The site on this DUF4440 domain-containing protein from Lysobacter poses a mixed chemical problem. Acidic loops lie beside a helix bearing both arginines and nonpolar groups, with aromatic residues on nearby strands. An antibody Fv has to cover the greasy surfaces without stranding charged groups away from water. All effects on binding described here, like the structures behind them, are computed rather than measured.

Target: MLAAVLALLSTACGRDPPEQRLRDSVTQFQAAIEQRDAPALQEWLAADFVGPEGLDREGARRLAVGSFLRYRQLGVTVGPLDIAMQPDHATVRFTAALTGGSGRPLPEAARLYEVETGWREEDGDWRMTSARWSAKL

Starting Fv: VH: QVQLVQSGAEVKKPGASVKVSCKASGYIFLTSNIHWVRQAPGQGLEWMGRILVRDGETKYAPRLQDRVTMTRDTSTSTVYMELSSLRSEDTAVYYCARLVILLDVYWGQGTTVTVSS VL: DVVMTQSPLSLPVTLGQPASISCKSSQSLVAFLGFIGLNWFQQRPGQSPRRLIYWASTRDSGVPDRFSGSGSGTDFTLKISRVEAEDVGVYYCMQNAQTPYTFGQGTRLEIK

Predicted starting complex, target first:
């Protein structure tokens, strides 16, 4: 009885607008980087994900693992999101600042990036379909 | 299993053009870039350029950029490299390759192009 | 363009002995997040090239552990701890830190 009522209340709750859910997805992606969770990062990527120079979904996981092994304390600060919503896609642009802790320092050129990501909604969840980045410094 | 299968050998006269095909299978074609590398007889490897399959964006080696064109056909999972104004020094084996710094590397079997009078 | 210089160009080696190949770049190959855009390829007689090493020191899948890469900046080394008959071929370093990508001249490894 109570479980059935709770289930109905859950299904009756409206979903956040698509743009807000995308902002939440970007926040969770950022958190996965800071938690050094390469499997979680990979799960945010669409099966047909393409990064720079043909980096695919498995390659992105390997890059994340390699980066976490190289830098023991990696923080990410994401600037204001510039979101362009389209009927079946979204583009998210932002500046990202990478910060190091103790241990191996980040090279100066690796500390500030302009980032552009493409996203597609799949079964109610946003998945990243593309990424491009360039160093600002 | 990933395969890159290239078109057959060609014999051309100086001044002609050649178009070599590279058909991909065993992976999501749109996620790749394809590079072209050639090797003259008894010589080393020369990078010619690459094409990003999703949008068709190309980069060419400056020595070749006036004569090379790379295209793709997503409906047939095929990449093409065309080299115009052929010279005898263009005699080489031409390879397509999926060269990604973080993934396994796959090479086509090579296409011999002979330029002779 | 980044010039890649290999030495030696010819490397006769006794079976079971170590081999070492040098590659020097005209510019630093340090790229995204400090990764090094330096690769080693093997081309056996009559075959397409095969990547052995990427990021200067990371072995590709299926490459025997007798192959190792080292170096940073502009000076790089490929080592084979114990040469086997199947290692005969030409070895190339290649940089992909910037376009155009460029190869070294190649080192021909032979069993003497």
């Amino acid at each position: 009885m109570l479980a059935a009522v709770l289930a109905l209340l859950s299904t009756a709750c409206g979903r956040d607008p698509p743009e807000q859910r995308l902002r939440d997805s970007v926040t969770q992606f950022q958190a996965a980087i800071e938690q050094r969770d390469a499997p979680a990062l990979q799960e945010w990527l669409a099966a047909d994900f393409v990064g720079p120079e043909g980096l695919d979904r498995e390659g992105a996981r390997r890059l994340a693992v390699g980066s976490f092994l190289r830098y023991r304390q990696l923080g990410v600060t994401v600037g204001p999101l510039d979101i362009a919503m389209q009927p079946d896609h979204a583009t998210v642009r932002f500046t990202a600042a990478l910060t190091g802790g103790s241990g191996r320092p980040l090279p100066e050129a690796a500390r500030l990036y302009e980032v552009e990501t493409g996203w597609r909604e799949e079964d109610g969840d946003w998945r990243m379909t593309s990424a491009r980045w360039s160093a600002k410094l | 299993q990933v395969q890159l299968v290239q078109s057959g050998a060609e014999v051309k006269k100086p001044g002609a053009s050649v178009k070599v095909s590279c058909k991909a299978s065993g992976y999501i074609f749109l996620t790749s870039n394809i590079h072209w590398v050639r090797q003259a007889p008894g010589q080393g490897l020369e990078w010619m350029g690459r094409i990003l399959v999703r949008d068709g964006e190309t980069k060419y080696a400056p020595r070749l950029q006036d004569r090379v064109t790379m295209t793709r056909d997503t409906s047939t999972s095929t990449v093409y490299m065309e080299l115009s104004s052929l010279r005898s020094e263009d005699t080489a084996v031409y390879y397509c390759a999926r060269l990604v710094i973080l993934l396994d590397v796959y090479w086509g079997q090579g296409t011999t192009v002979t330029v002779s009078s | 363009d980044v010039v890649m210089t290999q030495s030696p160009l010819s490397l006769p080696v006794t079976l079971g002995q170590p081999a070492s190949i040098s590659c020097k770049s005209s510019q630093s190959l340090v790229a995204f997040l400090g990764f090094i855009g330096l690769n080693w390829f093997q081309q056996r007689p009559g075959q397409s090239p095969r990547r052995l090493i990427y990021w200067a020191s990371t072995r590709d899948s299926g490459v025997p552990d007798r192959f190792s890469g080292s170096g940073s900046g502009t000076d790089f080394t490929l080592k084979i701890s114990r040469v086997e008959a199947e290692d005969v071929g030409v070895y190339y370093c290649m940089q992909n830190a910037q376009t155009p990508y460029t190869f070294g001249q190649g080192t021909r490894l032979e069993i003497k």

The prefixes H: and L: mark heavy- and light-chain residues, numbered sequentially along each chain; unprefixed residues belong to the target. Each candidate is compared with the working design, the best so far.

## Candidate 1

What does L:Gly34→Asp do in CDR-L1?

It is expected to reduce affinity. The glycine makes a backbone hydrogen bond to Arg70, whereas the aspartate variant has no reliably modelled pose. An acid near an arginine looks attractive, but this turn may need glycine's small size or flexibility. The starting design stays.

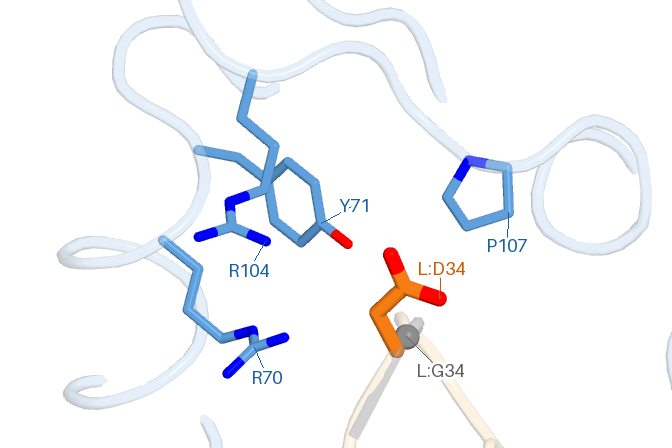
L:Gly34→Asp is shown with the old residue gray, the new one orange, and target Arg70, Tyr71, Arg104 and Pro107 blue. Only one of the repeated predictions is pictured each time, with dashes for its possible hydrogen bonds; the description keeps to bonds found in a majority of the models.

## Candidate 2

How does a nonpolar replacement, L:Gly34→Leu, fare?

This too is predicted to be deleterious and is dropped. No dependable pose shows what becomes of the Arg70 bond. Since charged and nonpolar side chains both lose, the likelier constraint is space or backbone shape.

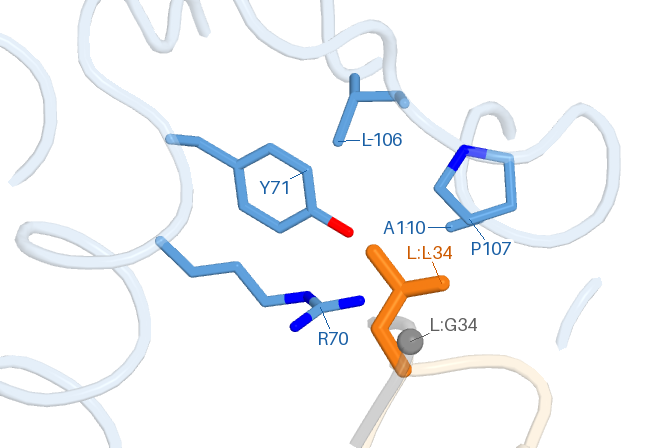
L:Gly34→Leu is overlaid on the earlier pose, near Arg70, Tyr71 and Pro107.

## Candidate 3

What follows from L:Trp55→Met in CDR-L2?

The replacement is predicted to be damaging, so tryptophan remains. Its ring rests against Leu63 in the target helix, while the methionine variant cannot be placed with confidence. A thin, flexible chain may be a poor substitute for that broad surface.

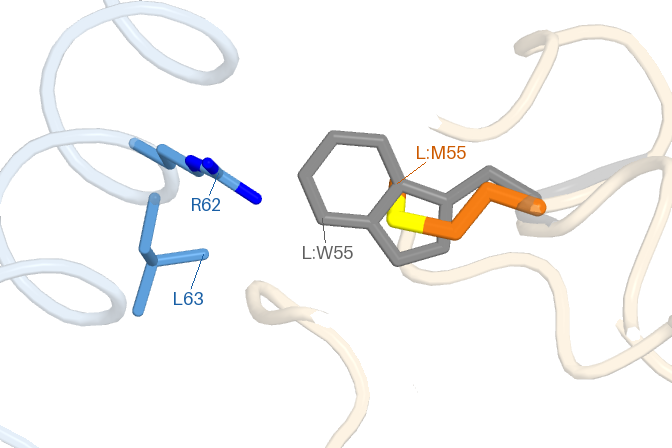
L:Trp55→Met is overlaid on the earlier pose beside Arg62 and Leu63.

## Candidate 4

What happens when H:Leu30→Ile moves a side-chain branch in CDR-H1?

The change is expected to enhance affinity and enters the working design. Both isomers only graze Val50. Elsewhere, H:Leu52 gains contact with Glu53, and H:Leu103 trades Asp56 for Arg62. The local contacts do not explain the gain, which may be indirect.

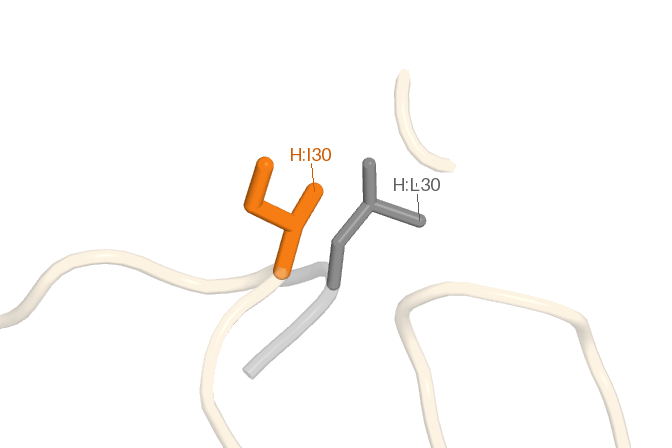
H:Leu30→Ile is shown with no target residue near enough to draw.

## Candidate 5

What is the effect of L:Tyr54→Gln in the framework?

It is predicted to be severely damaging and is not kept. Tyrosine only brushes Arg62, yet glutamine leaves the pose uncertain. So light a contact hardly explains the loss; the ring may support neighbouring loops.

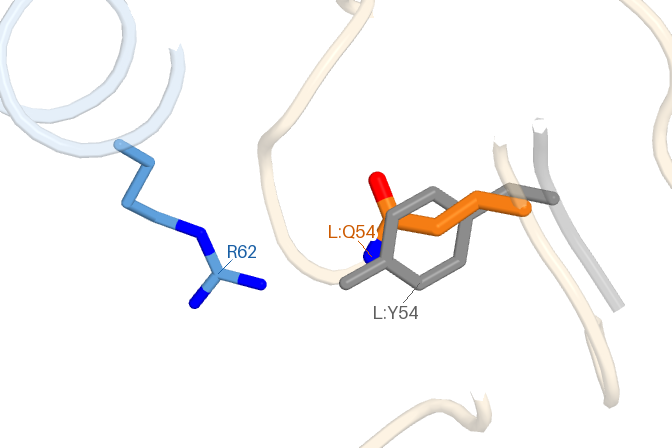
L:Tyr54→Gln appears beside Arg62.

## Candidate 6

How does H:Arg54→Ser in CDR-H2 compare?

Serine is expected to reduce affinity sharply, so arginine stays. The arginine forms a salt bridge with Asp48, hydrogen-bonds to the backbones of Asp48 and Thr129, and lies against Val50. Serine yields no trustworthy pose, and is probably too short to span these partners.

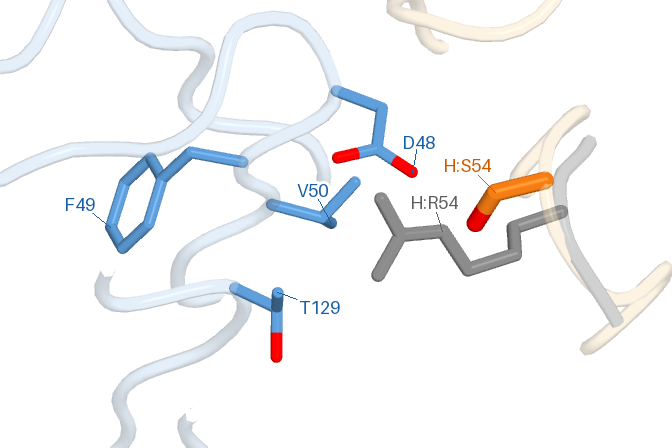
H:Arg54→Ser is overlaid on the earlier pose with Asp48, Phe49, Val50 and Thr129.

## Candidate 7

What does the extra carbon of L:Val30→Ile do in CDR-L1?

It is predicted to be essentially neutral, and valine is retained. Either residue just skims Pro107, suggesting that the added carbon finds little to bury.

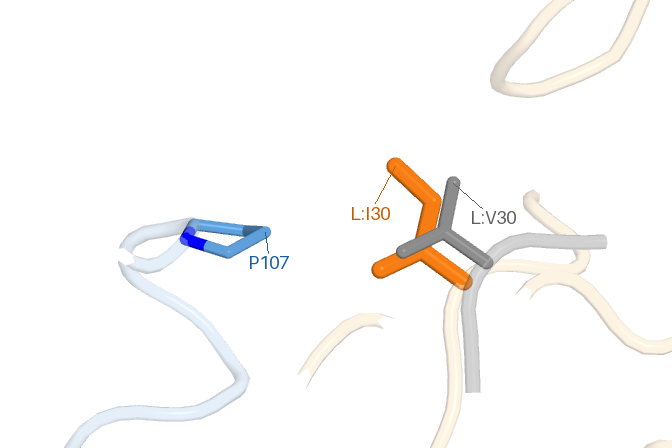
L:Val30→Ile appears next to Pro107.

## Candidate 8

What comes of H:Asn33→Ala in CDR-H1?

Alanine is predicted to be beneficial and is carried forward. Asparagine hydrogen-bonds to the Glu53 backbone and sits against Gly54; alanine touches both only lightly. Lost contacts alone cannot explain a gain. Perhaps the amide crowds this loop, or its bond fails to repay the cost of shedding water.

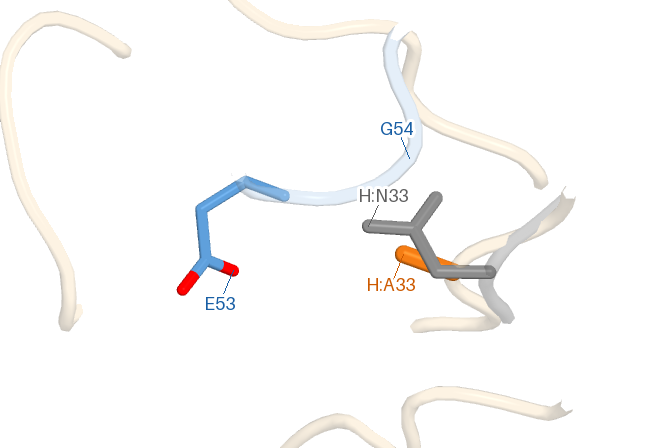
H:Asn33→Ala is shown with Glu53 and Gly54.

## Candidate 9

How does CDR-L1 respond to L:Phe32→Gln?

The prediction is strongly deleterious, and phenylalanine stays. Its ring nestles against Tyr113 and Trp133, while the glutamine variant has no convincing pose. A polar amide is probably a poor partner for this aromatic patch.

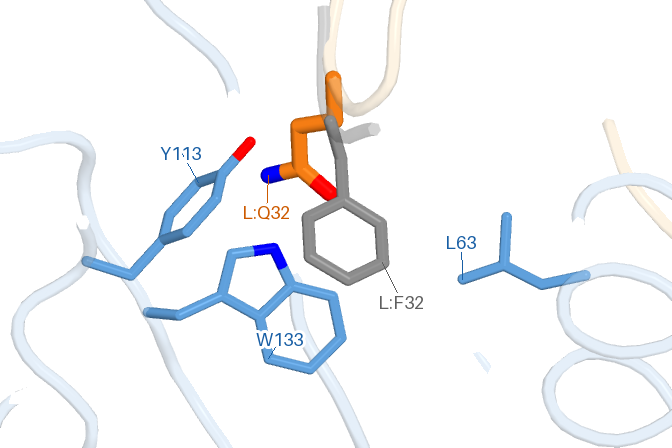
L:Phe32→Gln appears among Leu63, Tyr113 and Trp133.

## Candidate 10

What does H:Thr31→Phe do in CDR-H1?

It is expected to reduce affinity greatly and is set aside. Threonine rests against Asp48; with phenylalanine, the complex cannot be modelled reliably. The ring may be too bulky to sit beside this acidic loop.

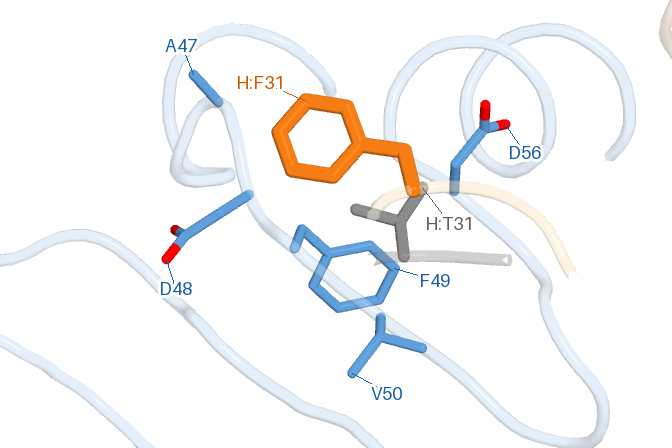
H:Thr31→Phe is overlaid on the earlier pose near Asp48, Val50 and Asp56.

## Candidate 11

And what of a polar replacement there, H:Thr31→Gln?

Glutamine is predicted to be damaging, though less so, and threonine remains. It keeps the Asp48 contact, hydrogen-bonds to the backbones of Ala47 and Phe49, and presses against Phe49, Val50 and Asp56. These richer contacts do not explain the loss, but both replacements are consistent with a preference for a small residue.

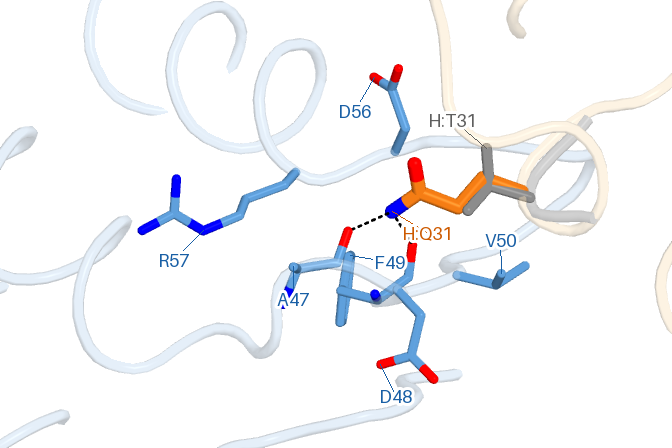
H:Thr31→Gln is shown with Ala47, Asp48, Phe49, Val50 and Asp56.

## Candidate 12

How does the aliphatic replacement L:Phe32→Ile fare in CDR-L1?

It is expected to reduce affinity and is not adopted. Phenylalanine reaches both Tyr113 and Trp133, but isoleucine reaches only Trp133. The milder loss than with glutamine suggests that nonpolar character helps, while a ring best spans the patch.

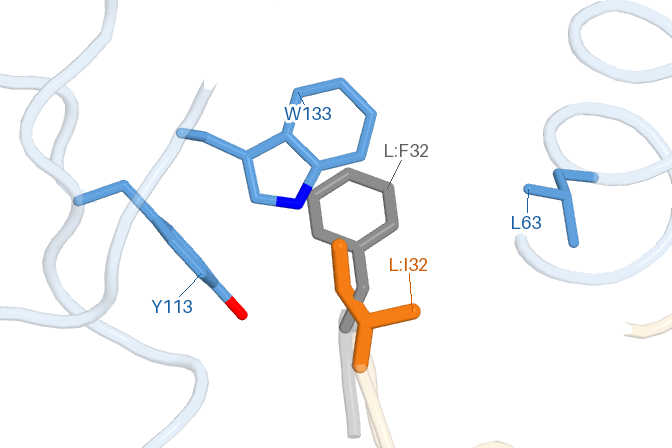
L:Phe32→Ile appears with Leu63, Tyr113 and Trp133.

## Candidate 13

What results from H:Ile28→Tyr in CDR-H1?

Tyrosine is predicted to be deleterious, leaving the working design unchanged. Isoleucine merely grazes Ala47, whereas tyrosine leans on Asp48. Covering a carboxylate without pairing its charge may carry a cost, though the contacts do not settle this.

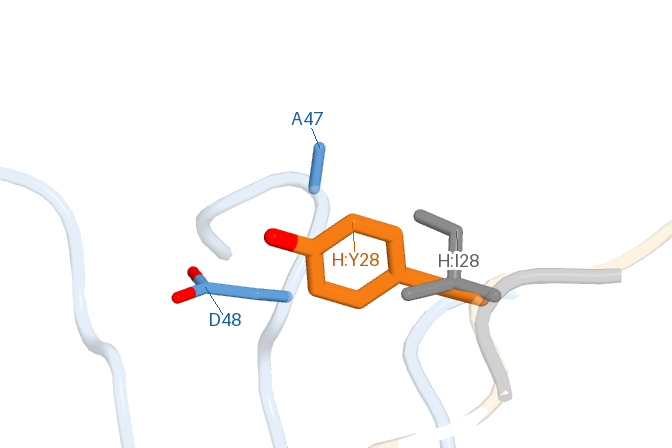
H:Ile28→Tyr is shown beside Ala47 and Asp48.

## Candidate 14

What happens when L:Gly34→Lys adds a positive charge to CDR-L1?

The change is predicted to be highly damaging, so glycine stays. In the current working design, glycine lightly touches Tyr71, Pro107 and Ala110; lysine gives no dependable pose. As with aspartate and leucine, space or backbone shape may be limiting, and repulsion from Arg70 could add to the penalty.

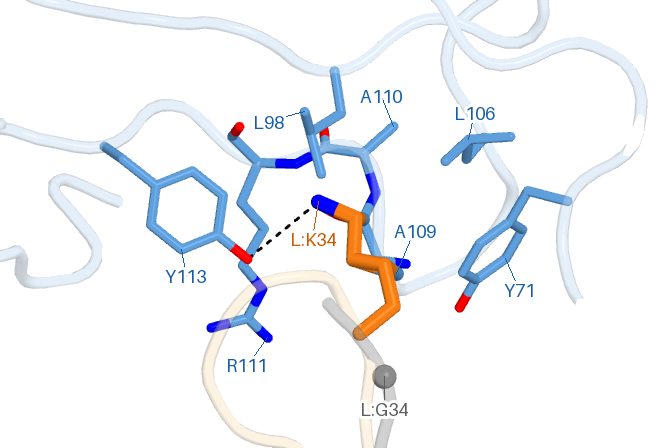
L:Gly34→Lys appears near Tyr71, Leu106, Ala110 and Tyr113.

## Candidate 15

What is the effect of H:Leu102→Val in CDR-H3?

Valine is predicted to be advantageous and joins the working design. Leucine by now makes only glancing contact with Leu63. Valine sits against Gly59 and Arg62 and makes a backbone hydrogen bond to Arg62, while H:Leu103 gains contact with Glu58. The shorter side chain may let the loop settle closer to the helix.

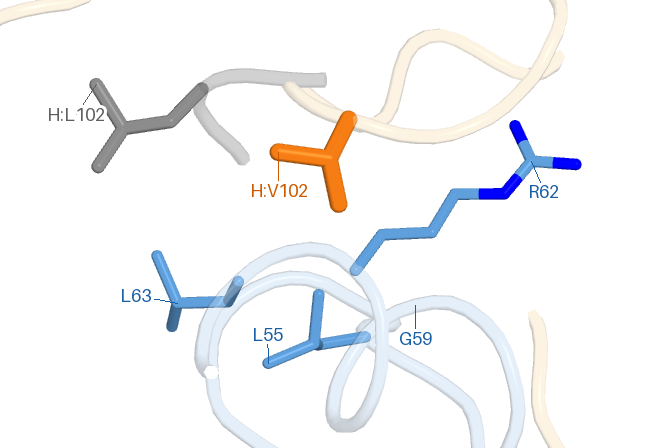
H:Leu102→Val is shown with Leu55, Gly59, Arg62 and Leu63, the old binder overlaid on the new pose.

## Candidate 16

How does the neighbouring replacement H:Ile101→Tyr compare?

It is expected to enhance affinity and is kept. Isoleucine has no consistent target contact, whereas tyrosine lies against Pro52, Leu55 and Leu63, and its backbone hydrogen-bonds to that of Glu53. H:Leu103 also gains packing and a backbone hydrogen bond with Arg62. In exchange, H:Arg54 loses its salt bridge and hydrogen bond to Asp48, and H:Val100 leaves Gly54. Filling the nonpolar space between loop and helix appears to outweigh those losses.

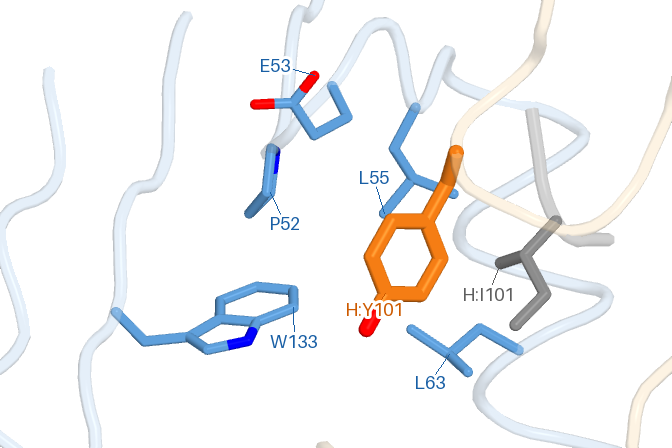
H:Ile101→Tyr is shown with Pro52, Glu53, Leu55 and Leu63, the old binder overlaid on the new pose.

## What the target asks for

The best design overall carries H:Leu30→Ile + H:Asn33→Ala + H:Ile101→Tyr + H:Leu102→Val. Together these are expected to enhance affinity greatly over the start, and the interface is modelled with confidence.

Final Fv: VH: QVQLVQSGAEVKKPGASVKVSCKASGYIFITSAIHWVRQAPGQGLEWMGRILVRDGETKYAPRLQDRVTMTRDTSTSTVYMELSSLRSEDTAVYYCARLVYVLDVYWGQGTTVTVSS VL: DVVMTQSPLSLPVTLGQPASISCKSSQSLVAFLGFIGLNWFQQRPGQSPRRLIYWASTRDSGVPDRFSGSGSGTDFTLKISRVEAEDVGVYYCMQNAQTPYTFGQGTRLEIK

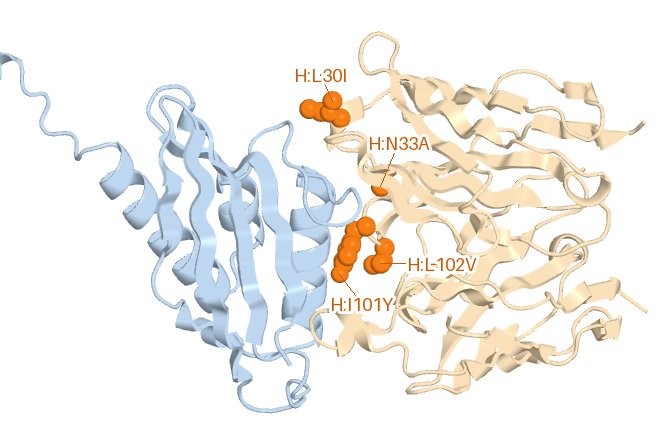
The whole final complex shows the target pale blue, the binder pale orange, and side chains differing from the start as orange spheres.

The predictions favor aromatic rings on the target's nonpolar surfaces. H:Tyr101, L:Trp55 and L:Phe32 converge on Leu63, with L:Phe32 also covering Tyr113 and Trp133. In the final model, L:Phe35 lies along the helix, and salt bridges join H:Arg50 to Glu53, H:Arg98 to Asp56 and H:Asp104 to Arg62, although no candidate tests those positions.

Close to the target, the predictions favor compact residues: L:Gly34, H:Thr31, H:Ala33 and H:Val102. They also favor the long H:Arg54 beside Val50, and H:Ile30 and L:Tyr54 despite their sparse contacts. They weigh against adding a side chain at L:Gly34, enlarging H:Ile28 or H:Thr31 beside Asp48, and removing the rings of L:Phe32, L:Tyr54 or L:Trp55.